# A nanobody against the PH domain of mouse Switch-associated protein 70

The surface covered by this nanobody lay on the PH domain of mouse Switch-associated protein 70. It ran along the domain's C-terminal helix and spread onto the N-terminal segment, a nearby loop and a neighbouring strand. All structures and binding effects described here were predicted by computation, and none was measured in a laboratory.

Target sequence: DVLKQGYMMKKGHKRKNWTERWFVLKPNIISYYVSEDLKDKKGDILLDENCCVESLPDKDGKKCLFLIKCFDKTFEISASDKKKKQEWIQAIYSTIH

Starting nanobody: EVQLLESGGGEVQPGGSLRLSCAASGFTVRDNIMSWYRQAPGKQREWVSTILNDGSKAYAESVKGRFTISRDNAKNTLYLQMSSLRAEDTAVYYCAKLAMYDGGGTRYRFRYYWGQGTLVTVKP

Modelled complex:
């Protein structure tokens, strides 16, 4: 069951660069792909009670920032606008809690 | 003032059906993330189903294919259609609204609002 999907920017872990990804939110997982055709999955974020989602202030020329923290992993994400940021944060929170 | 009032619970034989309702006031059901949860005796509260603002729906694996979440925006009411009921579906069912608001800083605060629940009993 897909709860939410769309393009957002994701900060890379190694090079710290921002890359556009297609995100798909389901009850226990966020998957992200190169594009909406879903042919090239780049990763998964497993969602459980050990995860949190938080708003971040604008920084380094990026706006509408939030993070997902799961145990020892952190994912920084930039939404396309403030409304999308709020919608994504609330949807992710609802799947964790 | 946010209020949620569940109804439609009762006793049913295995394989039976029930439709739960949640009448909402103080907010618009269409504009909010709405969920059903349930709590069986001696167990922790368990997520059942969620419907988002845009109508996207999700279900717990244990109820997928048997339960349907829906809403009637004109009546400001959330529904859970339950079919093929089993003994393990026996629980108090709660309607829930997730609120997100500014807690006086850069952080959002989250609160669930709950109804009083409606009891569903599936006889052995």
């Amino acid at each position: 069951d897909v709860l939410k999907q769309g393009y957002m920017m994701k900060k890379g872990h190694k090079r710290k660069n921002w890359t556009e990804r297609w995100f798909v939110l389901k009850p226990n997982i966020i998957s992200y792909y190169v594009s909406e055709d879903l042919k090239d999955k780049k990763g998964d974020i497993l969602l459980d009670e050990n995860c949190c989602v938080e708003s971040l202030p604008d920084k380094d020329g990026k706006k509408c920032l939030f993070l997902i923290k799961c145990f020892d992993k952190t994912f920084e994400i930039s939404a396309s606008d403030k409304k999308k940021k709020q919608e994504w944060i609330q949807a992710i929170y609802s799947t964790i809690h | 003032e946010v209020q949620l009032l569940e109804s439609g619970g009762g006793e049913v034989q295995p394989g039976g059906s029930l439709r739960l309702s949640c009448a909402a006031s103080g907010f618009t059901v269409r504009d909010n993330i709405m969920s059903w949860y349930r709590q069986a005796p001696g167990k922790q509260r368990e997520w059942v189903s969620t419907i988002l603002n845009d109508g996207s729906k999700a279900y717990a694996e244990s109820v997928k294919g048997r339960f349907t979440i829906s809403r009637d925006n004109a009546k400001n009411t959330l529904y859970l259609q339950m079919s093929s009921l089993r003994a393990e579906d026996t629980a108090v069912y709660y309607c829930a609204k997730l609120a997100m608001y500014d807690g006086g800083g850069t952080r959002y605060r989250f609160r669930y609002y709950w109804g009083q629940g409606t009891l569903v009993t599936v006889k052995p």

Residues are numbered sequentially along each chain, not by an antibody scheme. Each trial was made from, and compared with, the parent sequence, meaning the best design up to that point.

## 1. L98H

The change L98H, in CDR3, was predicted to impair binding. The binder's Leu98 had rested against Gln90, Tyr93 and Ser94 of the target helix, with a backbone hydrogen bond to Gln90. The histidine variant could not be placed reliably, but a polar ring may have been a poor substitute for leucine's nonpolar surface.

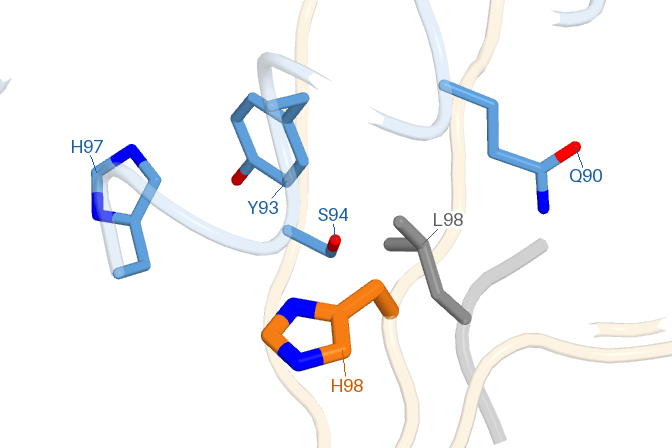
L98H near target Gln90, Tyr93, Ser94 and His97, with the old side chain in gray, the new one in orange and target residues in blue. The close-ups each come from a single predicted structure, whose polar contacts are dashed; the text counts only contacts that most of the models share.

## 2. Y112N

With Y112N, also in CDR3, the modelled interaction got weaker. The binder's Tyr112 had lain against target His97, whereas the asparagine's position was uncertain. A short amide probably could not replace the broad face of an aromatic ring.

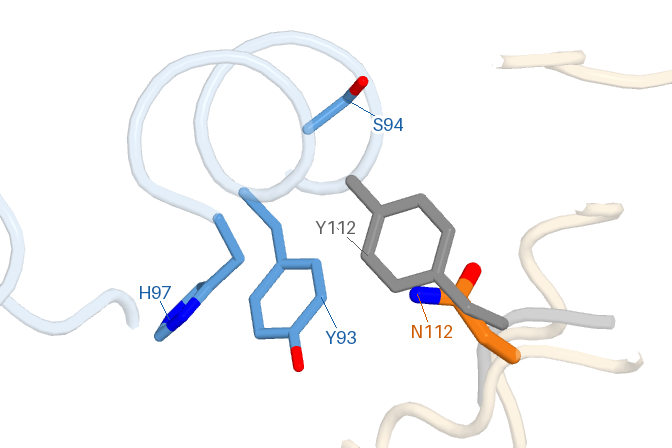
Y112N beside target Tyr93, Ser94 and His97.

## 3. Y112H

Y112H put a different ring at the same position and was disfavored by the calculation. No dependable model showed whether the contact with target His97 survived. Taken with the asparagine result, this suggested that tyrosine's size or its hydroxyl mattered, beyond simply having a ring.

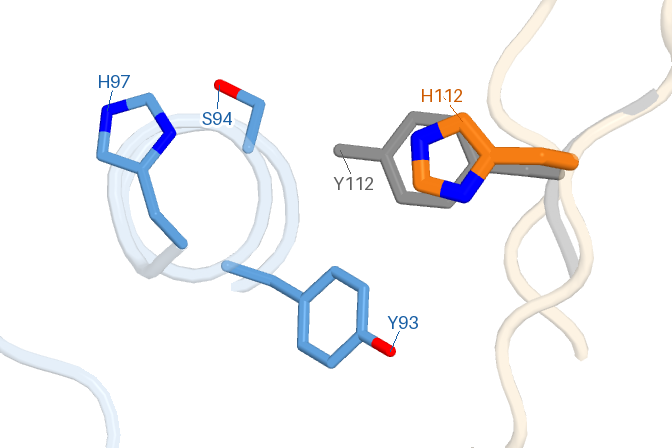
Y112H with target Tyr93, Ser94 and His97.

## 4. F110L

The CDR3 change F110L weakened the modelled interaction. In the parent sequence, Phe110 met target Tyr93, pairing one aromatic side chain with another. Leucine is still hydrophobic but smaller and not flat, so shape may have been the problem, although its contacts could not be established.

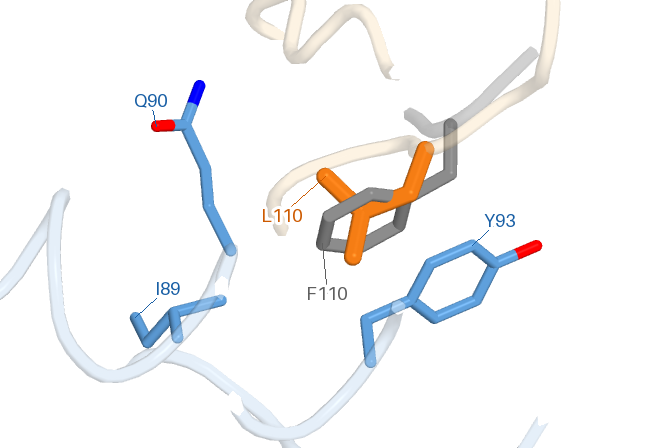
F110L near target Ile89, Gln90 and Tyr93.

## 5. L98V

L98V shortened a CDR3 side chain and was disfavored by the calculation. The variant had no trustworthy placement. Valine branches close to the backbone and plausibly fell short of the patch that leucine covered on target Gln90, Tyr93 and Ser94.

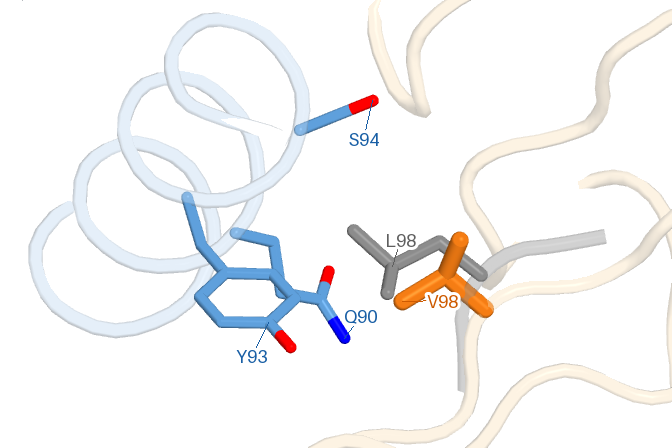
L98V alongside target Gln90, Tyr93 and Ser94.

## 6. L98W

Enlarging the same side chain with L98W was predicted to impair binding. Leucine's contacts with the target helix again gave way to an uncertain arrangement. Since polar, smaller and larger replacements had all fared worse, the site appeared to suit a nonpolar group of about leucine's size.

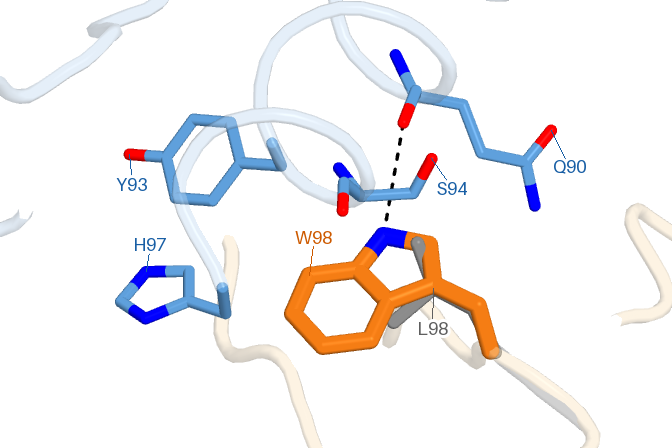
L98W with target Gln90, Tyr93, Ser94 and His97.

## 7. T106G and R111E

T106G and R111E, made together in CDR3, were predicted to improve binding. The binder's Thr106 had only grazed target Ser55, while Gly106 formed a backbone hydrogen bond to that strand residue. Glycine allows backbone angles that threonine resists, which may have let the loop settle closer.

Neither Arg111 nor Glu111 of the binder kept a consistent contact with the target. A charge reversal can still influence a loop, however, so neither change could be credited alone. Both entered the parent sequence.

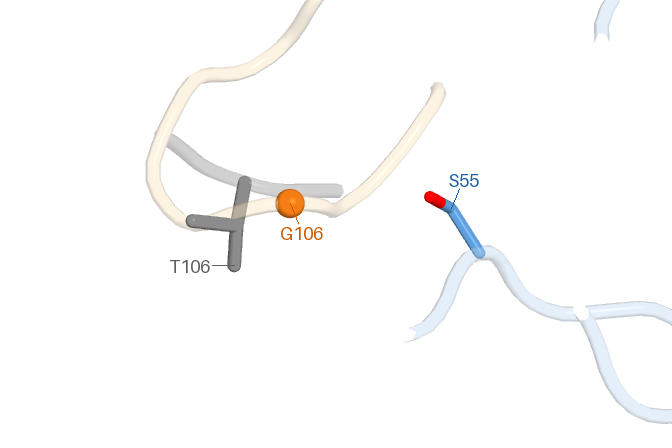
T106G next to target Ser55.

## 8. S56G

S56G, in CDR2, was favored by the calculation and carried forward. The binder's Ser56 had leaned on target Leu3, and Gly56 only brushed Val2 and Leu3. Nearby, though, binder Asp54 gained a salt bridge with target Lys4. Glycine may have helped the turn present that charge, an example of how a residue can matter through its neighbours.

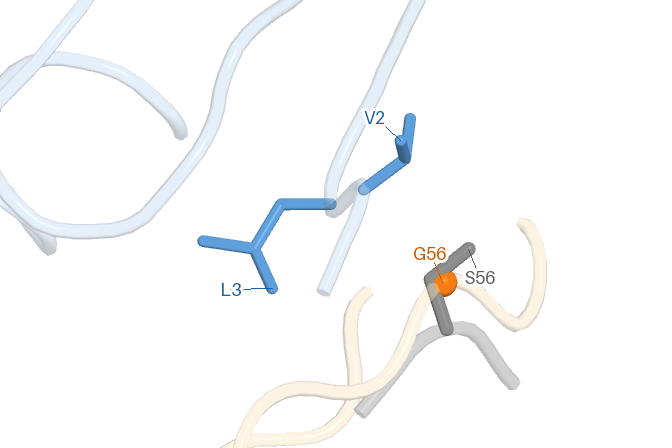
S56G beside target Val2 and Leu3.

## 9. L52Q

After the CDR2 change L52Q, the modelled interaction got weaker. Glutamine touched target Leu3, as leucine had. Binder Ile33 and Thr50 gained contacts with target Ala91 and Leu3 respectively, while binder Phe110 lost one it had by then acquired with target Gln90. The likely cost was setting a polar amide against a hydrophobic side chain that offered it no hydrogen bond.

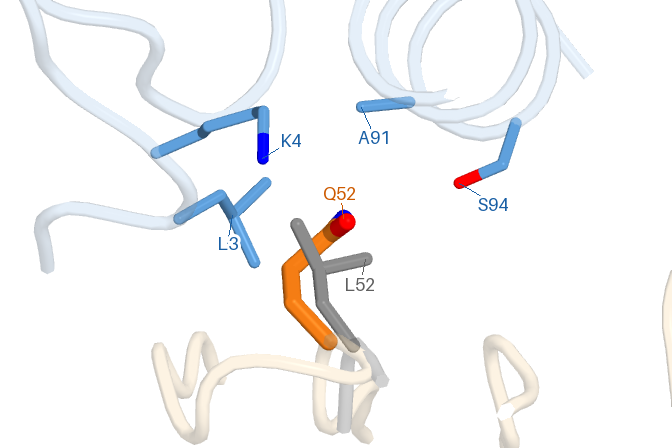
L52Q among target Leu3, Lys4, Ala91 and Ser94.

## 10. Y59W

Y59W, in CDR2, was disfavored by the calculation. The binder's Tyr59 had made a backbone hydrogen bond to target Asp1, whereas Trp59 merely rested against it. Binder Ala58 also lost touch with Asp1, although binder Leu52 reached target Ala91. The bulkier ring may have shifted the backbone out of hydrogen-bonding position.

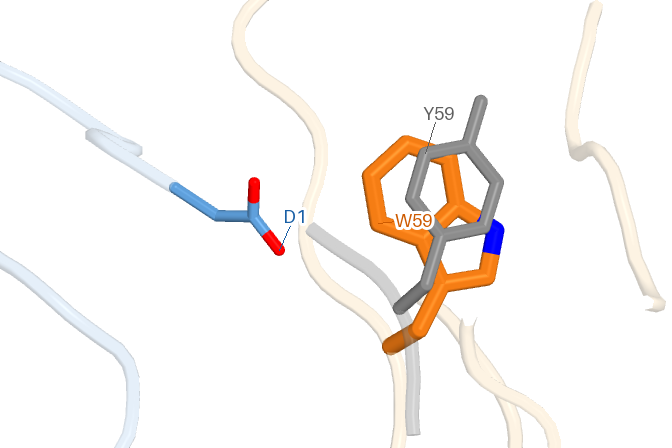
Y59W next to target Asp1.

## 11. F110W

The CDR3 change F110W was predicted to impair binding severely. In the parent sequence, Phe110 now spanned target Ile89, Gln90 and Tyr93, but tryptophan retained only Tyr93. Binder Leu98 lost both its hydrogen bond and its packing with target Gln90, and the binder's framework Trp47 parted from target Pro27. A new contact between binder Leu52 and target Ala91 did not compensate. The larger ring seemed to have pushed the interface out of register.

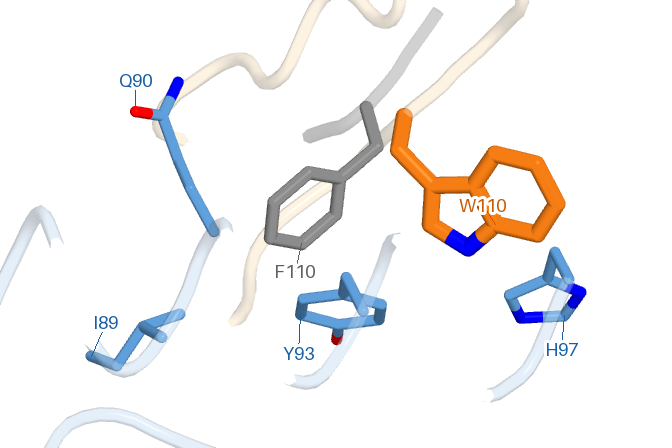
F110W near target Ile89, Gln90, Tyr93 and His97.

## 12. Y59A

With Y59A, which cut a CDR2 ring down to a methyl group, the modelled interaction got stronger, and the change joined the parent sequence. Binder Ala59 kept the backbone hydrogen bond to target Asp1, so that bond did not require the ring. Binder Lys64 lost its salt bridge to Asp1, while binder Leu52 gained contact with target Ala91. That gain had also appeared in disfavored variants, so the contacts did not fully explain the improvement.

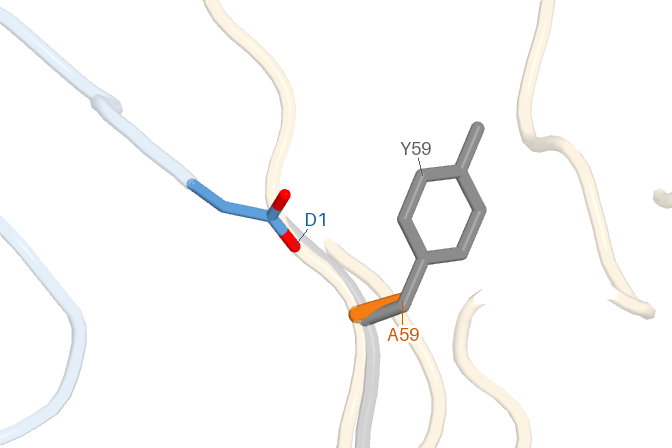
Y59A beside target Asp1.

## 13. A58V and G106Q

A58V in CDR2 and G106Q in CDR3 were, as a pair, strongly disfavored by the calculation. Binder Ala58 had nestled among target Asp1, Leu3 and Pro27, and binder Gly106 had hydrogen-bonded to target Ser55. The variant could not be positioned with confidence. Valine may have crowded a tight space, or glutamine may have restricted the loop, but the trial could not separate these effects.

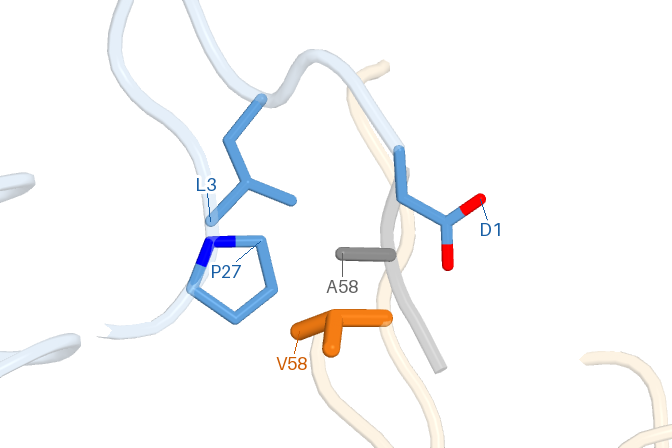
A58V among target Asp1, Leu3 and Pro27.

## 14. M100P

M100P, in CDR3, made the modelled interaction much weaker. The binder's Met100 had stretched along target Gln86 and Gln90, and no reliable arrangement emerged for proline. Proline lacks methionine's reach and constrains the backbone, so it may have both removed packing and distorted the loop.

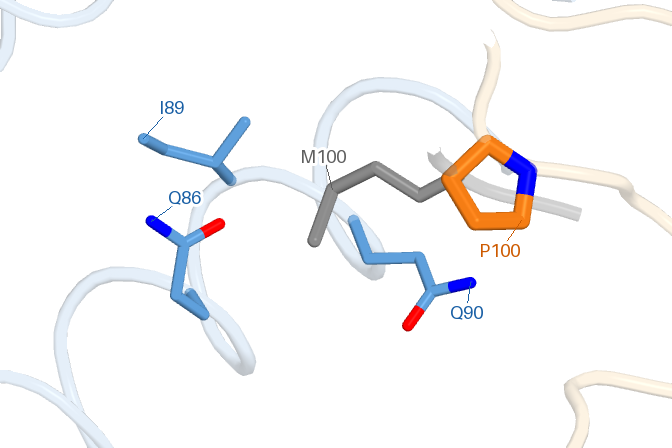
M100P near target Gln86, Ile89 and Gln90.

## 15. G56I

The CDR2 change G56I was predicted to impair binding greatly. Binder Gly56 had made only glancing contact with target Val2 and Leu3, and isoleucine's contacts remained unresolved. Glycine had outperformed serine and now far outperformed isoleucine, which suggested that this turn needed flexibility or had little spare room.

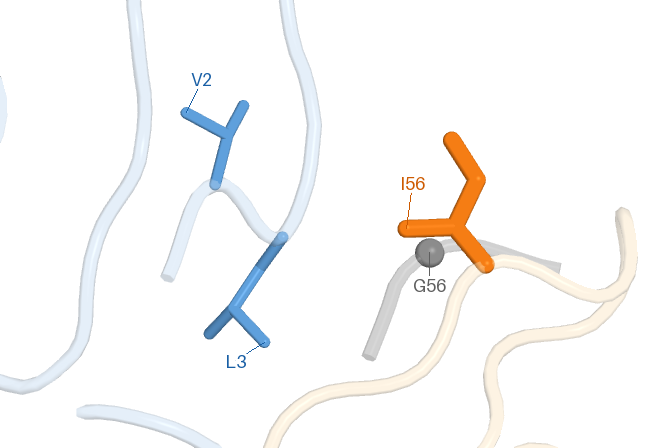
G56I alongside target Val2 and Leu3.

## 16. M100K and G106N

When M100K and G106N were combined in CDR3, the modelled interaction got far weaker. In the parent sequence, Met100 had covered target Gln86 and Gln90, and Gly106 had bonded to target Ser55. The variant's placement was too uncertain to compare contacts. Burying lysine's charge or losing glycine's freedom could each have been costly, and neither could be singled out.

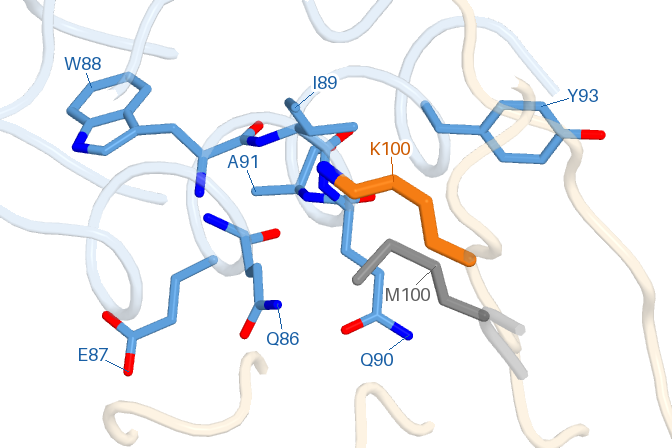
M100K, with the variant laid onto the earlier design's pose, near target residues including Gln86, Ile89, Gln90 and Tyr93.

## The resulting design

The best design came from trial 12 and carried S56G, Y59A, T106G and R111E. It was predicted to bind far better than the starting nanobody, with moderate confidence in the modelled interface.

Final nanobody: EVQLLESGGGEVQPGGSLRLSCAASGFTVRDNIMSWYRQAPGKQREWVSTILNDGGKAAAESVKGRFTISRDNAKNTLYLQMSSLRAEDTAVYYCAKLAMYDGGGGRYRFEYYWGQGTLVTVKP

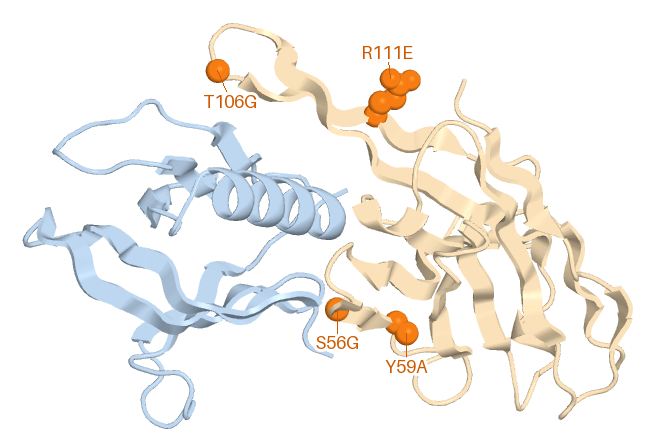
The whole final complex, with the target in pale blue, the binder in pale orange and side chains that differ from the start as orange spheres.

## What this target wants from a binder

Along the target helix and the residues just beyond it, the predictions favored closely fitted hydrophobic and aromatic side chains in CDR3: Leu98, Met100, Phe110 and Tyr112. The binder's Ile33, Tyr37, Trp47 and Tyr108 also supported the interface, but were never varied.

At the target's N-terminal segment, the calculation favored a binder with nonpolar Leu52 against target Leu3, acidic Asp54 opposite target Lys4, and small residues at positions 56 and 59. Binder Ala58 and Gly106 fitted the same preference for small residues, although their evidence came only from paired changes.

The predictions argued against the polar replacements tried at binder positions 52, 98 and 112, resizing at 98 or 110, proline at 100, and bulk at 56 or 59. Overall, they favored well-matched nonpolar side chains on the helix, flanked by small residues where the binder's backbone approached the target.